The target is a HicA family toxin of a type II toxin-antitoxin system, from an unclassified Mesorhizobium: MKAAHRQTLDKIFANPVSASIKWRDVETLLVALGARVSEGRGSRVRFTLNGITLRVHRPHPSPDTKAYVVREIRTFLIDSGVEL

The starting binder is an antibody Fv: VH: QVQLTESGPGLVAPSQSLSITCTVSGFPLASSVIHWVRQPPGKGLEWLVVIIADYPPEYNSALKSRLSISKDNSKSQVFLKMNSLQTDDTAMYYCAREGTNIYWGQGTTLTVSS VL: DIELTQSPATLSVTPGDSVSLSCRASQSIDDRLHWYQQKSHESPRLLIKYASTRLSGIPSRFSGSGSGTDFTLSINSVETEDFGMYFCQQVFTVAWTFGGGTKLEIK

A model of the two together, with the target as the first chain:
Amino acid sequence: MKAAHRQTLDKIFANPVSASIKWRDVETLLVALGARVSEGRGSRVRFTLNGITLRVHRPHPSPDTKAYVVREIRTFLIDSGVEL
Amino acid sequence: QVQLTESGPGLVAPSQSLSITCTVSGFPLASSVIHWVRQPPGKGLEWLVVIIADYPPEYNSALKSRLSISKDNSKSQVFLKMNSLQTDDTAMYYCAREGTNIYWGQGTTLTVSS
Amino acid sequence: DIELTQSPATLSVTPGDSVSLSCRASQSIDDRLHWYQQKSHESPRLLIKYASTRLSGIPSRFSGSGSGTDFTLSINSVETEDFGMYFCQQVFTVAWTFGGGTKLEIK
Repeated sequence: MKAAHRQTLDKIFANPVSASIKWRDVETLLVALGARVSEGRGSRVRFTLNGITLRVHRPHPSPDTKAYVVREIRTFLIDSGVEL
Repeated sequence: QVQLTESGPGLVAPSQSLSITCTVSGFPLASSVIHWVRQPPGKGLEWLVVIIADYPPEYNSALKSRLSISKDNSKSQVFLKMNSLQTDDTAMYYCAREGTNIYWGQGTTLTVSS
Repeated sequence: DIELTQSPATLSVTPGDSVSLSCRASQSIDDRLHWYQQKSHESPRLLIKYASTRLSGIPSRFSGSGSGTDFTLSINSVETEDFGMYFCQQVFTVAWTFGGGTKLEIK
């Protein structure tokens, strides 16, 4: 795993939930882990990995990932069975 | 094949501490998600704690002051410690591995009695 | 914390009856709900994952439905081996929550 992806993963699982994770870094990590990306209407985006689906909105106008989205990403990563 | 096996002291006196071990096989512990859950006799399931790879654990807030979780990746073992035991801590204690499926151990009984 | 409320607490039925067990979440958990069967002195047995996906080896008389806050486990034509406890579990958060259970017992 690339150092940048490890850093993003570490931020995702940090306590308390980080408010400063850039969405681009999250999306890059999920793609690097093998997730398929599907665009929806407006800001909607879907990730599919190992039969598990994450449906979220890209943040706008802030580039930062909202805390509740970070929590959803945590369970998505756990449910998809990727090696953490 | 994924396996989890709990082992513990069986019987412990009130005010003492519990240490229970979950020994795992069939998957790499270091990158895995392991939960502890307990079930008092005749009652429902109570979630205790999760350890997520080498990240900080998350504890049941009502029990956090008495619980700690740790692991030894080289031995494929996860450890649950609970302090200040009382009789209502008597339960079956399970470890479980979370992923696309959830695999449970068979559990180990703890009785807290004088 | 996410709470799960199971109802009814007890179902008394005759083999051959069809039943529905309810699990209601205090907030939306999408499809992140699992169903377990637990017989006396056994570990929980995962029946249905993600609201509706039956695990391999689980009889087709078991089915799950629902999303959001309201979930149902259905057993079509109950068999004697089905009597026991049934629990729901949310996996929407890393901290799990379990329902209080429904006891399925012979009438």

HC and LC mark the binder's heavy and light chains, each numbered sequentially, and residues without a prefix belong to the target. Nothing here is measured in a lab: every structure is predicted and every outcome computed.

The site centers on a helix running through Arg71, Glu72, Thr75, Ile78 and Asp79. The heavy chain covers Ile78, the C-terminal Glu83 and Leu84, and a second helix bearing Arg6, Asp10 and Phe13. The light chain meets the central helix and a strand carrying Ile52 and Thr53. Each candidate is built on and compared with the incumbent, the best design so far.

The first candidate is LC F92I in CDR-L3, where the phenylalanine lies against Glu72 and its backbone hydrogen-bonds to Thr75. Predicted affinity falls sharply. Isoleucine keeps the hydrogen bond but loses Glu72, suggesting that a shorter, branched side chain cannot replace the ring's broad face.

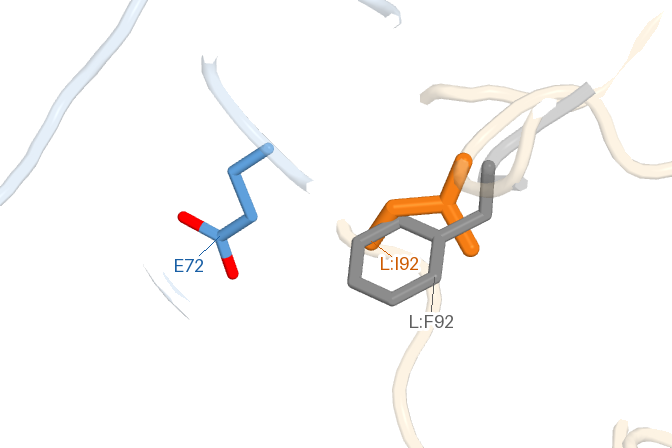
LC F92I beside Glu72, with the old side chain in gray, the new one in orange and target residues in blue. Only one of the repeated predictions is pictured each time, with dashes for its possible hydrogen bonds; the text counts only contacts that most of the models share.

HC P56T/G99V changes a CDR-H2 proline that grazes Phe13 and Asn15 and a CDR-H3 glycine that grazes Ile78 and Asp79. The candidate ranks far lower, and the model cannot place it reliably. Proline and glycine both shape the backbone, so either mutation may distort its loop.

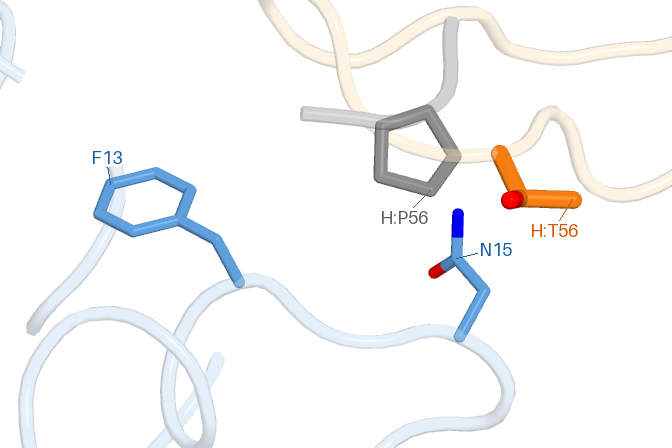
HC P56T with Phe13 and Asn15.

Next comes LC R32L/Y50W. The CDR-L1 arginine hydrogen-bonds to the Thr53 backbone and forms a salt bridge with Asp79, while the CDR-L2 tyrosine rests on Ile52 and Asp79. The modelled interaction gets much weaker. The binder shifts, leaving LC Leu32 against Tyr68 and Arg71 and LC Trp50 without a lasting contact. Leucine cannot make arginine's polar bonds, but the tryptophan may share responsibility.

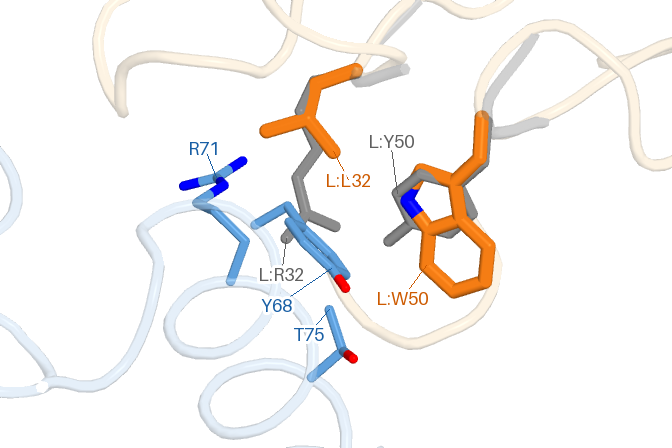
LC R32L/Y50W with Tyr68, Arg71 and Thr75, the old binder superposed on the new pose.

LC R32Y changes only the arginine that links Thr53 and Asp79. This is expected to be a far weaker binder, and its placement is uncertain. Tyrosine can donate a hydrogen bond, but probably lacks the charge and flexibility this spot favors.

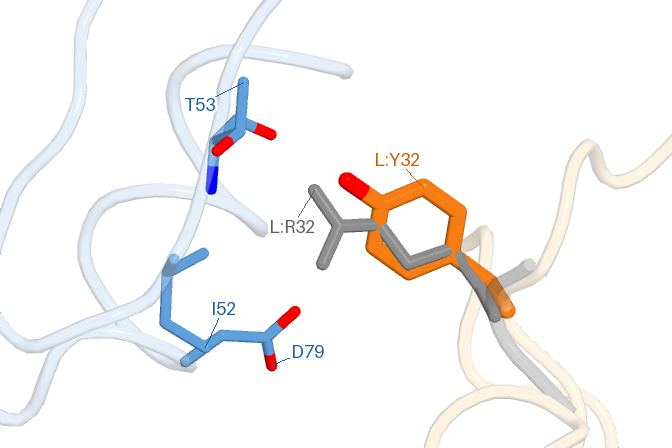
LC R32Y with Ile52, Thr53 and Asp79.

LC R32D reverses the charge at the same position. Predicted affinity drops steeply, with no dependable pose. Aspartate is likely too short to reach Thr53, offers no hydrogen-bond donor and could repel Asp79.

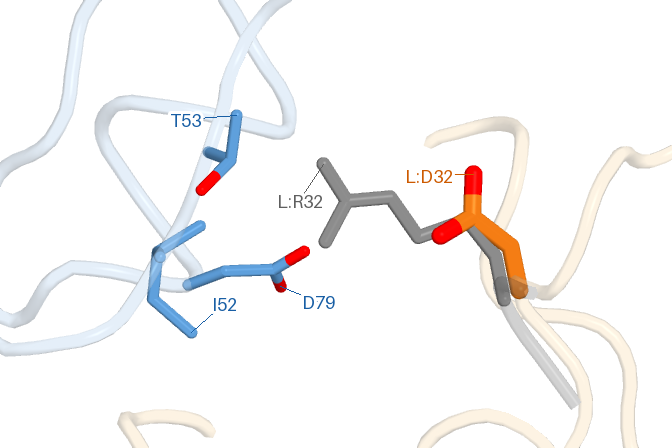
LC R32D with Ile52, Thr53 and Asp79.

HC S31T/T100L with LC T93D alters a CDR-H1 serine on Glu83 and Leu84, a CDR-H3 threonine on Ser80, and a CDR-L3 threonine that just brushes Thr75. The candidate ranks higher and becomes the incumbent, with all three mutations. HC Thr31 and HC Leu100 keep their predecessors' partners, LC Asp93 forms a salt bridge with Arg71, and the backbone of HC Pro57 gains a hydrogen bond to Asn15. The new charge pair is an appealing explanation, though no mutation is tested alone.

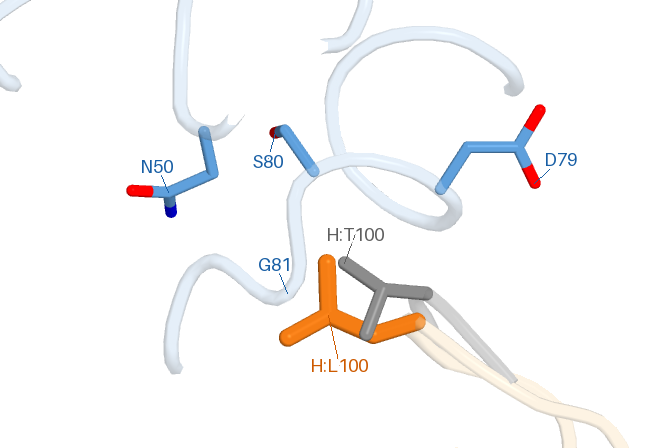
HC T100L with Asn50, Asp79, Ser80 and Gly81.

In LC R32K/L55E, the arginine being replaced still bonds to the Thr53 backbone, though it no longer bridges to Asp79 in the incumbent. The leucine, in CDR-L2, has no consistent partner. Predicted affinity rises, and both mutations carry forward. LC Lys32 keeps the Thr53 bond despite lying near the like-charged Arg55, and LC Glu55 stays out of contact. HC Leu100 now reaches Gly81, and the LC Val94 backbone bonds to Thr75. Lysine's long, positive side chain seems to preserve what leucine, tyrosine and aspartate could not, although the gain may come from either mutation.

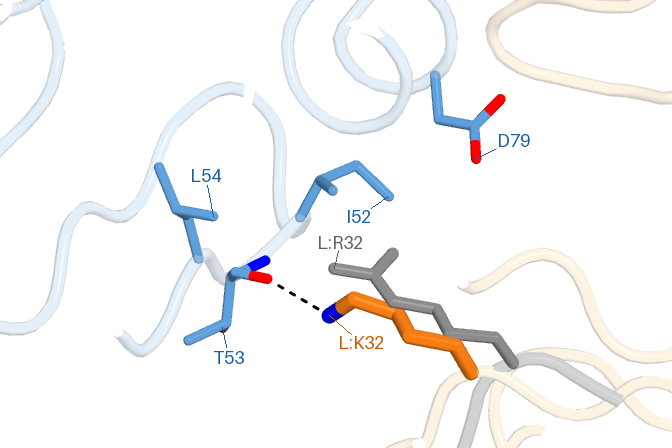
LC R32K with Ile52, Thr53, Leu54 and Asp79.

HC I52R/G99N with LC Y50W replaces a CDR-H2 isoleucine lying on Phe13 and Ile78, the glycine near Ile78 and Asp79, and the tyrosine that touches Ile52 and now hydrogen-bonds to Asp79. By the model, binding is much less likely, and no convincing complex emerges. Burying arginine against a hydrophobic patch could be costly, but it is only one of three suspects.

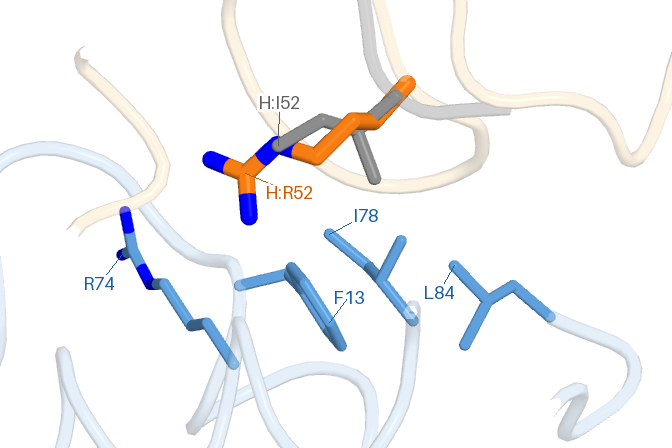
HC I52R with Phe13, Arg74, Ile78 and Leu84.

HC L100F with LC D93S/V94A changes the leucine on Ser80 and Gly81, the aspartate paired with Arg71, and a valine that leans on Arg74 and bonds to Thr75 through its backbone. The modelled interaction weakens greatly. HC Phe100 only skims Asp79, neither smaller light-chain residue holds a contact, and a salt bridge from HC Glu58 to Arg71 also disappears. Losing both acidic partners of Arg71 plausibly contributes.

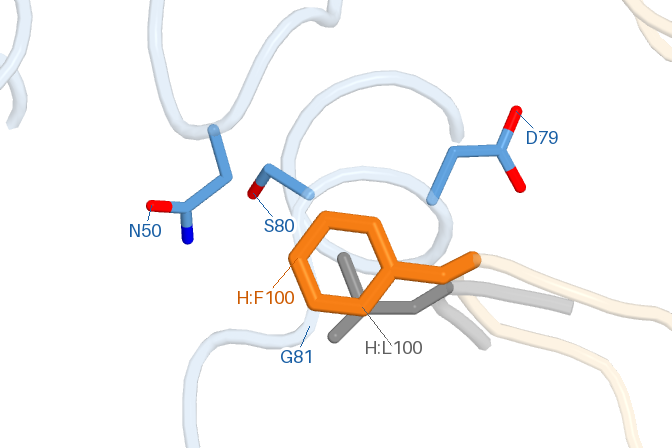
HC L100F with Asn50, Asp79, Ser80 and Gly81.

HC Y55H targets the CDR-H2 tyrosine that hydrogen-bonds to Arg6 and Asp10 and lies against Asp10 and Phe13. It ranks far below the incumbent. Histidine still bonds to Asp10 and picks up Leu9 and the Leu84 backbone, but loses Arg6 and Phe13. The binder moves, and HC Val33 and HC Ile52 come off Ile78. Tyrosine's longer reach and larger ring apparently hold the heavy chain in register.

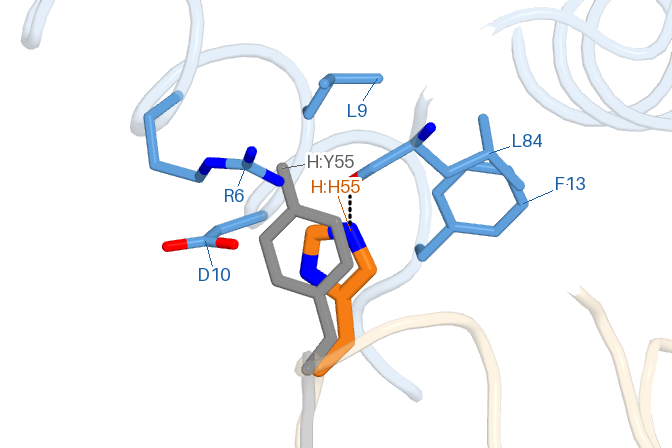
HC Y55H with Arg6, Leu9, Asp10, Phe13 and Leu84, the old binder superposed on the new pose.

HC Y55F/G99Y with LC Y50W removes that tyrosine's hydroxyl, enlarges the glycine beside Ile78 and Asp79, and swaps the ring on Ile52 and Asp79. A much weaker binder is expected. The pose changes, and none of the new residues keeps a stable contact. Phenylalanine cannot bond to Arg6 or Asp10 as tyrosine does, though added bulk at the other positions could also dislodge the binder.

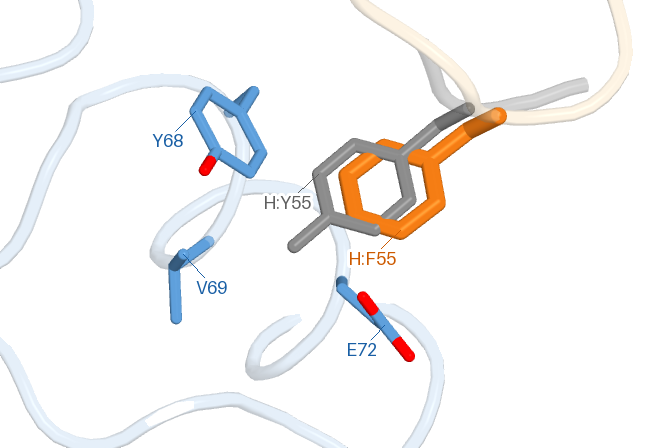
HC Y55F with Tyr68, Val69 and Glu72, the old binder superposed on the new pose.

HC Y55T with LC F92Y alters the aromatic residues facing Asp10 and Glu72, respectively. Predicted affinity falls a long way, and the model settles on no clear pose. Threonine has a hydroxyl but probably cannot span the gap to Arg6 and Asp10. The effect of LC Tyr92 itself remains unknown.

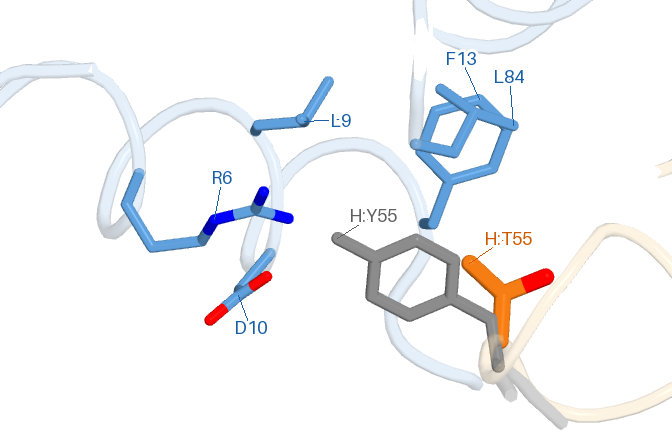
HC Y55T with Arg6, Leu9, Asp10, Phe13 and Leu84.

HC V33L with LC D30H/D31S changes a CDR-H1 valine on Ile78 and two CDR-L1 aspartates, the first near the like-charged Glu72 and the second grazing Arg55. The candidate ranks much lower and cannot be placed with confidence. Removing an apparent repulsion is not enough here. Leucine may crowd Ile78, but there are no reliable contacts to show it.

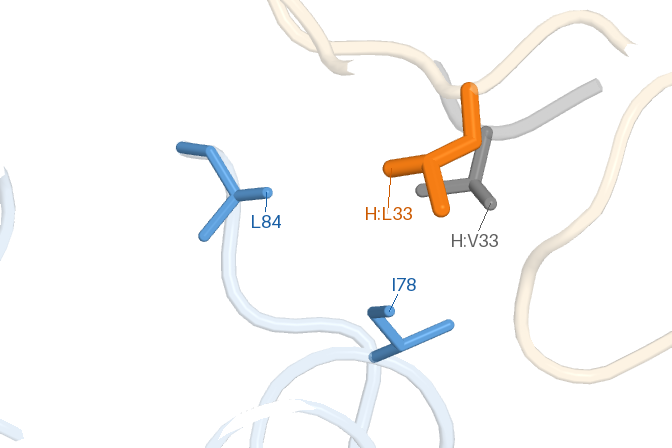
HC V33L with Ile78 and Leu84.

HC L100E with LC Y50W/D93N replaces the leucine on Ser80 and Gly81, the tyrosine on Ile52 and Asp79, and the aspartate bridging to Arg71. The model finds binding far less likely. HC Glu100 merely brushes Asn50 and Asp79, LC Trp50 touches Ile52 and Asp79 without the hydrogen bond, and LC Asn93 loses Arg71. The LC Val94 bond to Thr75 also goes. Adding an acid near Asp79 while removing one near Arg71 probably mismatches both charges.

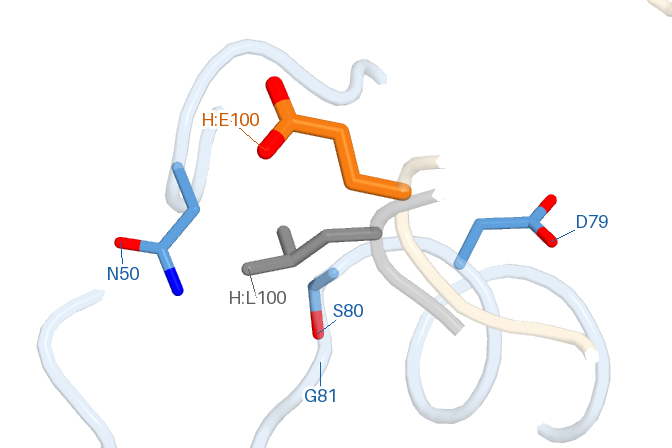
HC L100E with Asn50, Asp79, Ser80 and Gly81.

HC V33F/Y55K with LC V91K changes the valine on Ile78, the tyrosine on Arg6, Asp10 and Phe13, and a CDR-L3 valine lightly touching Thr75 and Asp79. The modelled interaction is far weaker, with no trustworthy pose. Although both lysines are introduced near acids, HC Lys55 could repel Arg6, and the larger residues may not fit against the central helix.

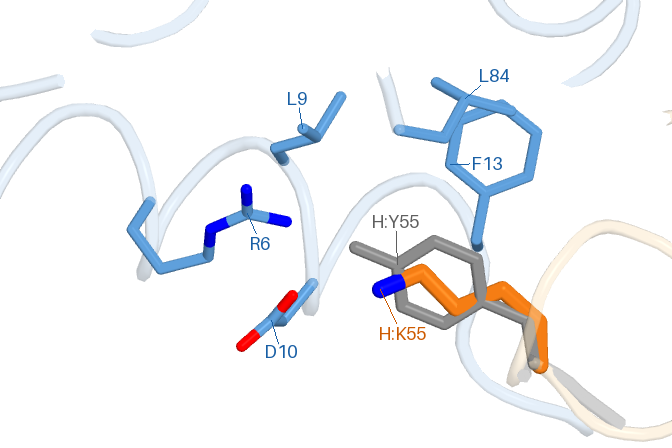
HC Y55K with Arg6, Leu9, Asp10, Phe13 and Leu84.

HC Y55K with LC Y50R/V94P replaces the tyrosines bonded to Asp10 and Asp79 and the valine beside Arg74 and Thr75. Predicted affinity again drops heavily, and the placement is unresolved. Two rings give way to flexible cations and proline constrains CDR-L3, so the cause cannot be singled out.

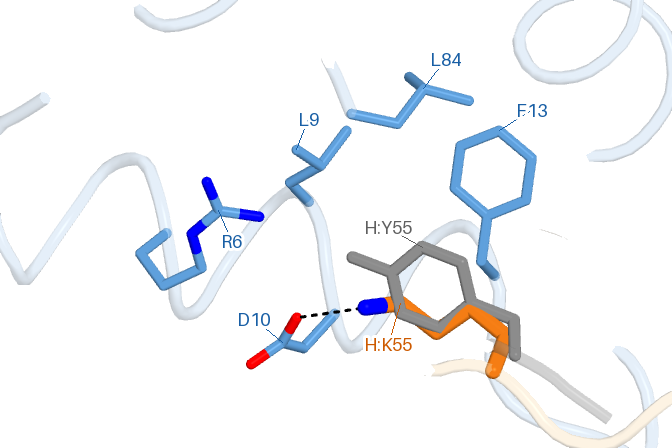
HC Y55K shown against Arg6, Leu9, Asp10, Phe13 and Leu84.

HC P57S changes the CDR-H2 proline whose backbone hydrogen-bonds to Asn15. The candidate is expected to be a stronger binder and becomes the incumbent. Yet serine only grazes Asn15, HC Ile52 loses Ile78, and LC Tyr50 loses its bond to Asp79. The contacts do not explain the gain, though a more flexible loop might.

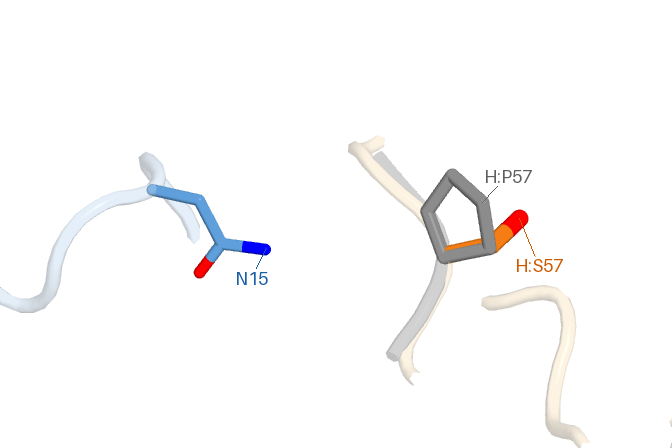
HC P57S with Asn15.

This is the best design overall, ranking far above the start with a confidently predicted interface. It carries HC S31T/P57S/T100L and LC R32K/L55E/T93D: VH: QVQLTESGPGLVAPSQSLSITCTVSGFPLATSVIHWVRQPPGKGLEWLVVIIADYPSEYNSALKSRLSISKDNSKSQVFLKMNSLQTDDTAMYYCAREGLNIYWGQGTTLTVSS VL: DIELTQSPATLSVTPGDSVSLSCRASQSIDDKLHWYQQKSHESPRLLIKYASTRESGIPSRFSGSGSGTDFTLSINSVETEDFGMYFCQQVFDVAWTFGGGTKLEIK

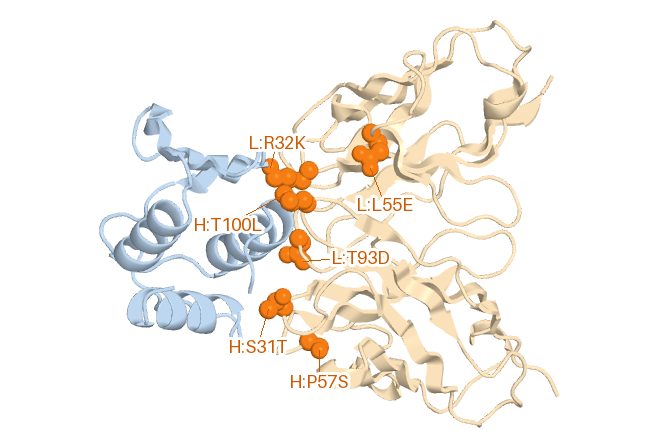
The final complex, with the target in pale blue, the binder in pale orange and side chains that differ from the start as orange spheres.

The predictions favor three features most clearly, each supported by single mutations: tyrosine at HC 55 spanning Arg6, Asp10 and Phe13, phenylalanine at LC 92 against Glu72, and a long, positive side chain at LC 32 reaching Thr53. On less direct evidence, they favor acids at HC 58 and LC 93 facing the target's Arg71, with the former also reaching Arg74. Aliphatic side chains appear to suit HC 33 on Ile78, HC 52 on Phe13, HC 100 on Ser80 and Gly81, and LC 94 on Thr75, while serine is preferred to proline at HC 57.

The changes to avoid, by the model, are shortening HC Tyr55, trading the ring at LC 92 for isoleucine, and removing the positive charge at LC 32. Replacing HC Gly99 or LC Tyr50, or enlarging HC Val33, also appears only in much lower-ranked candidates, but always alongside other mutations, so those warnings are tentative.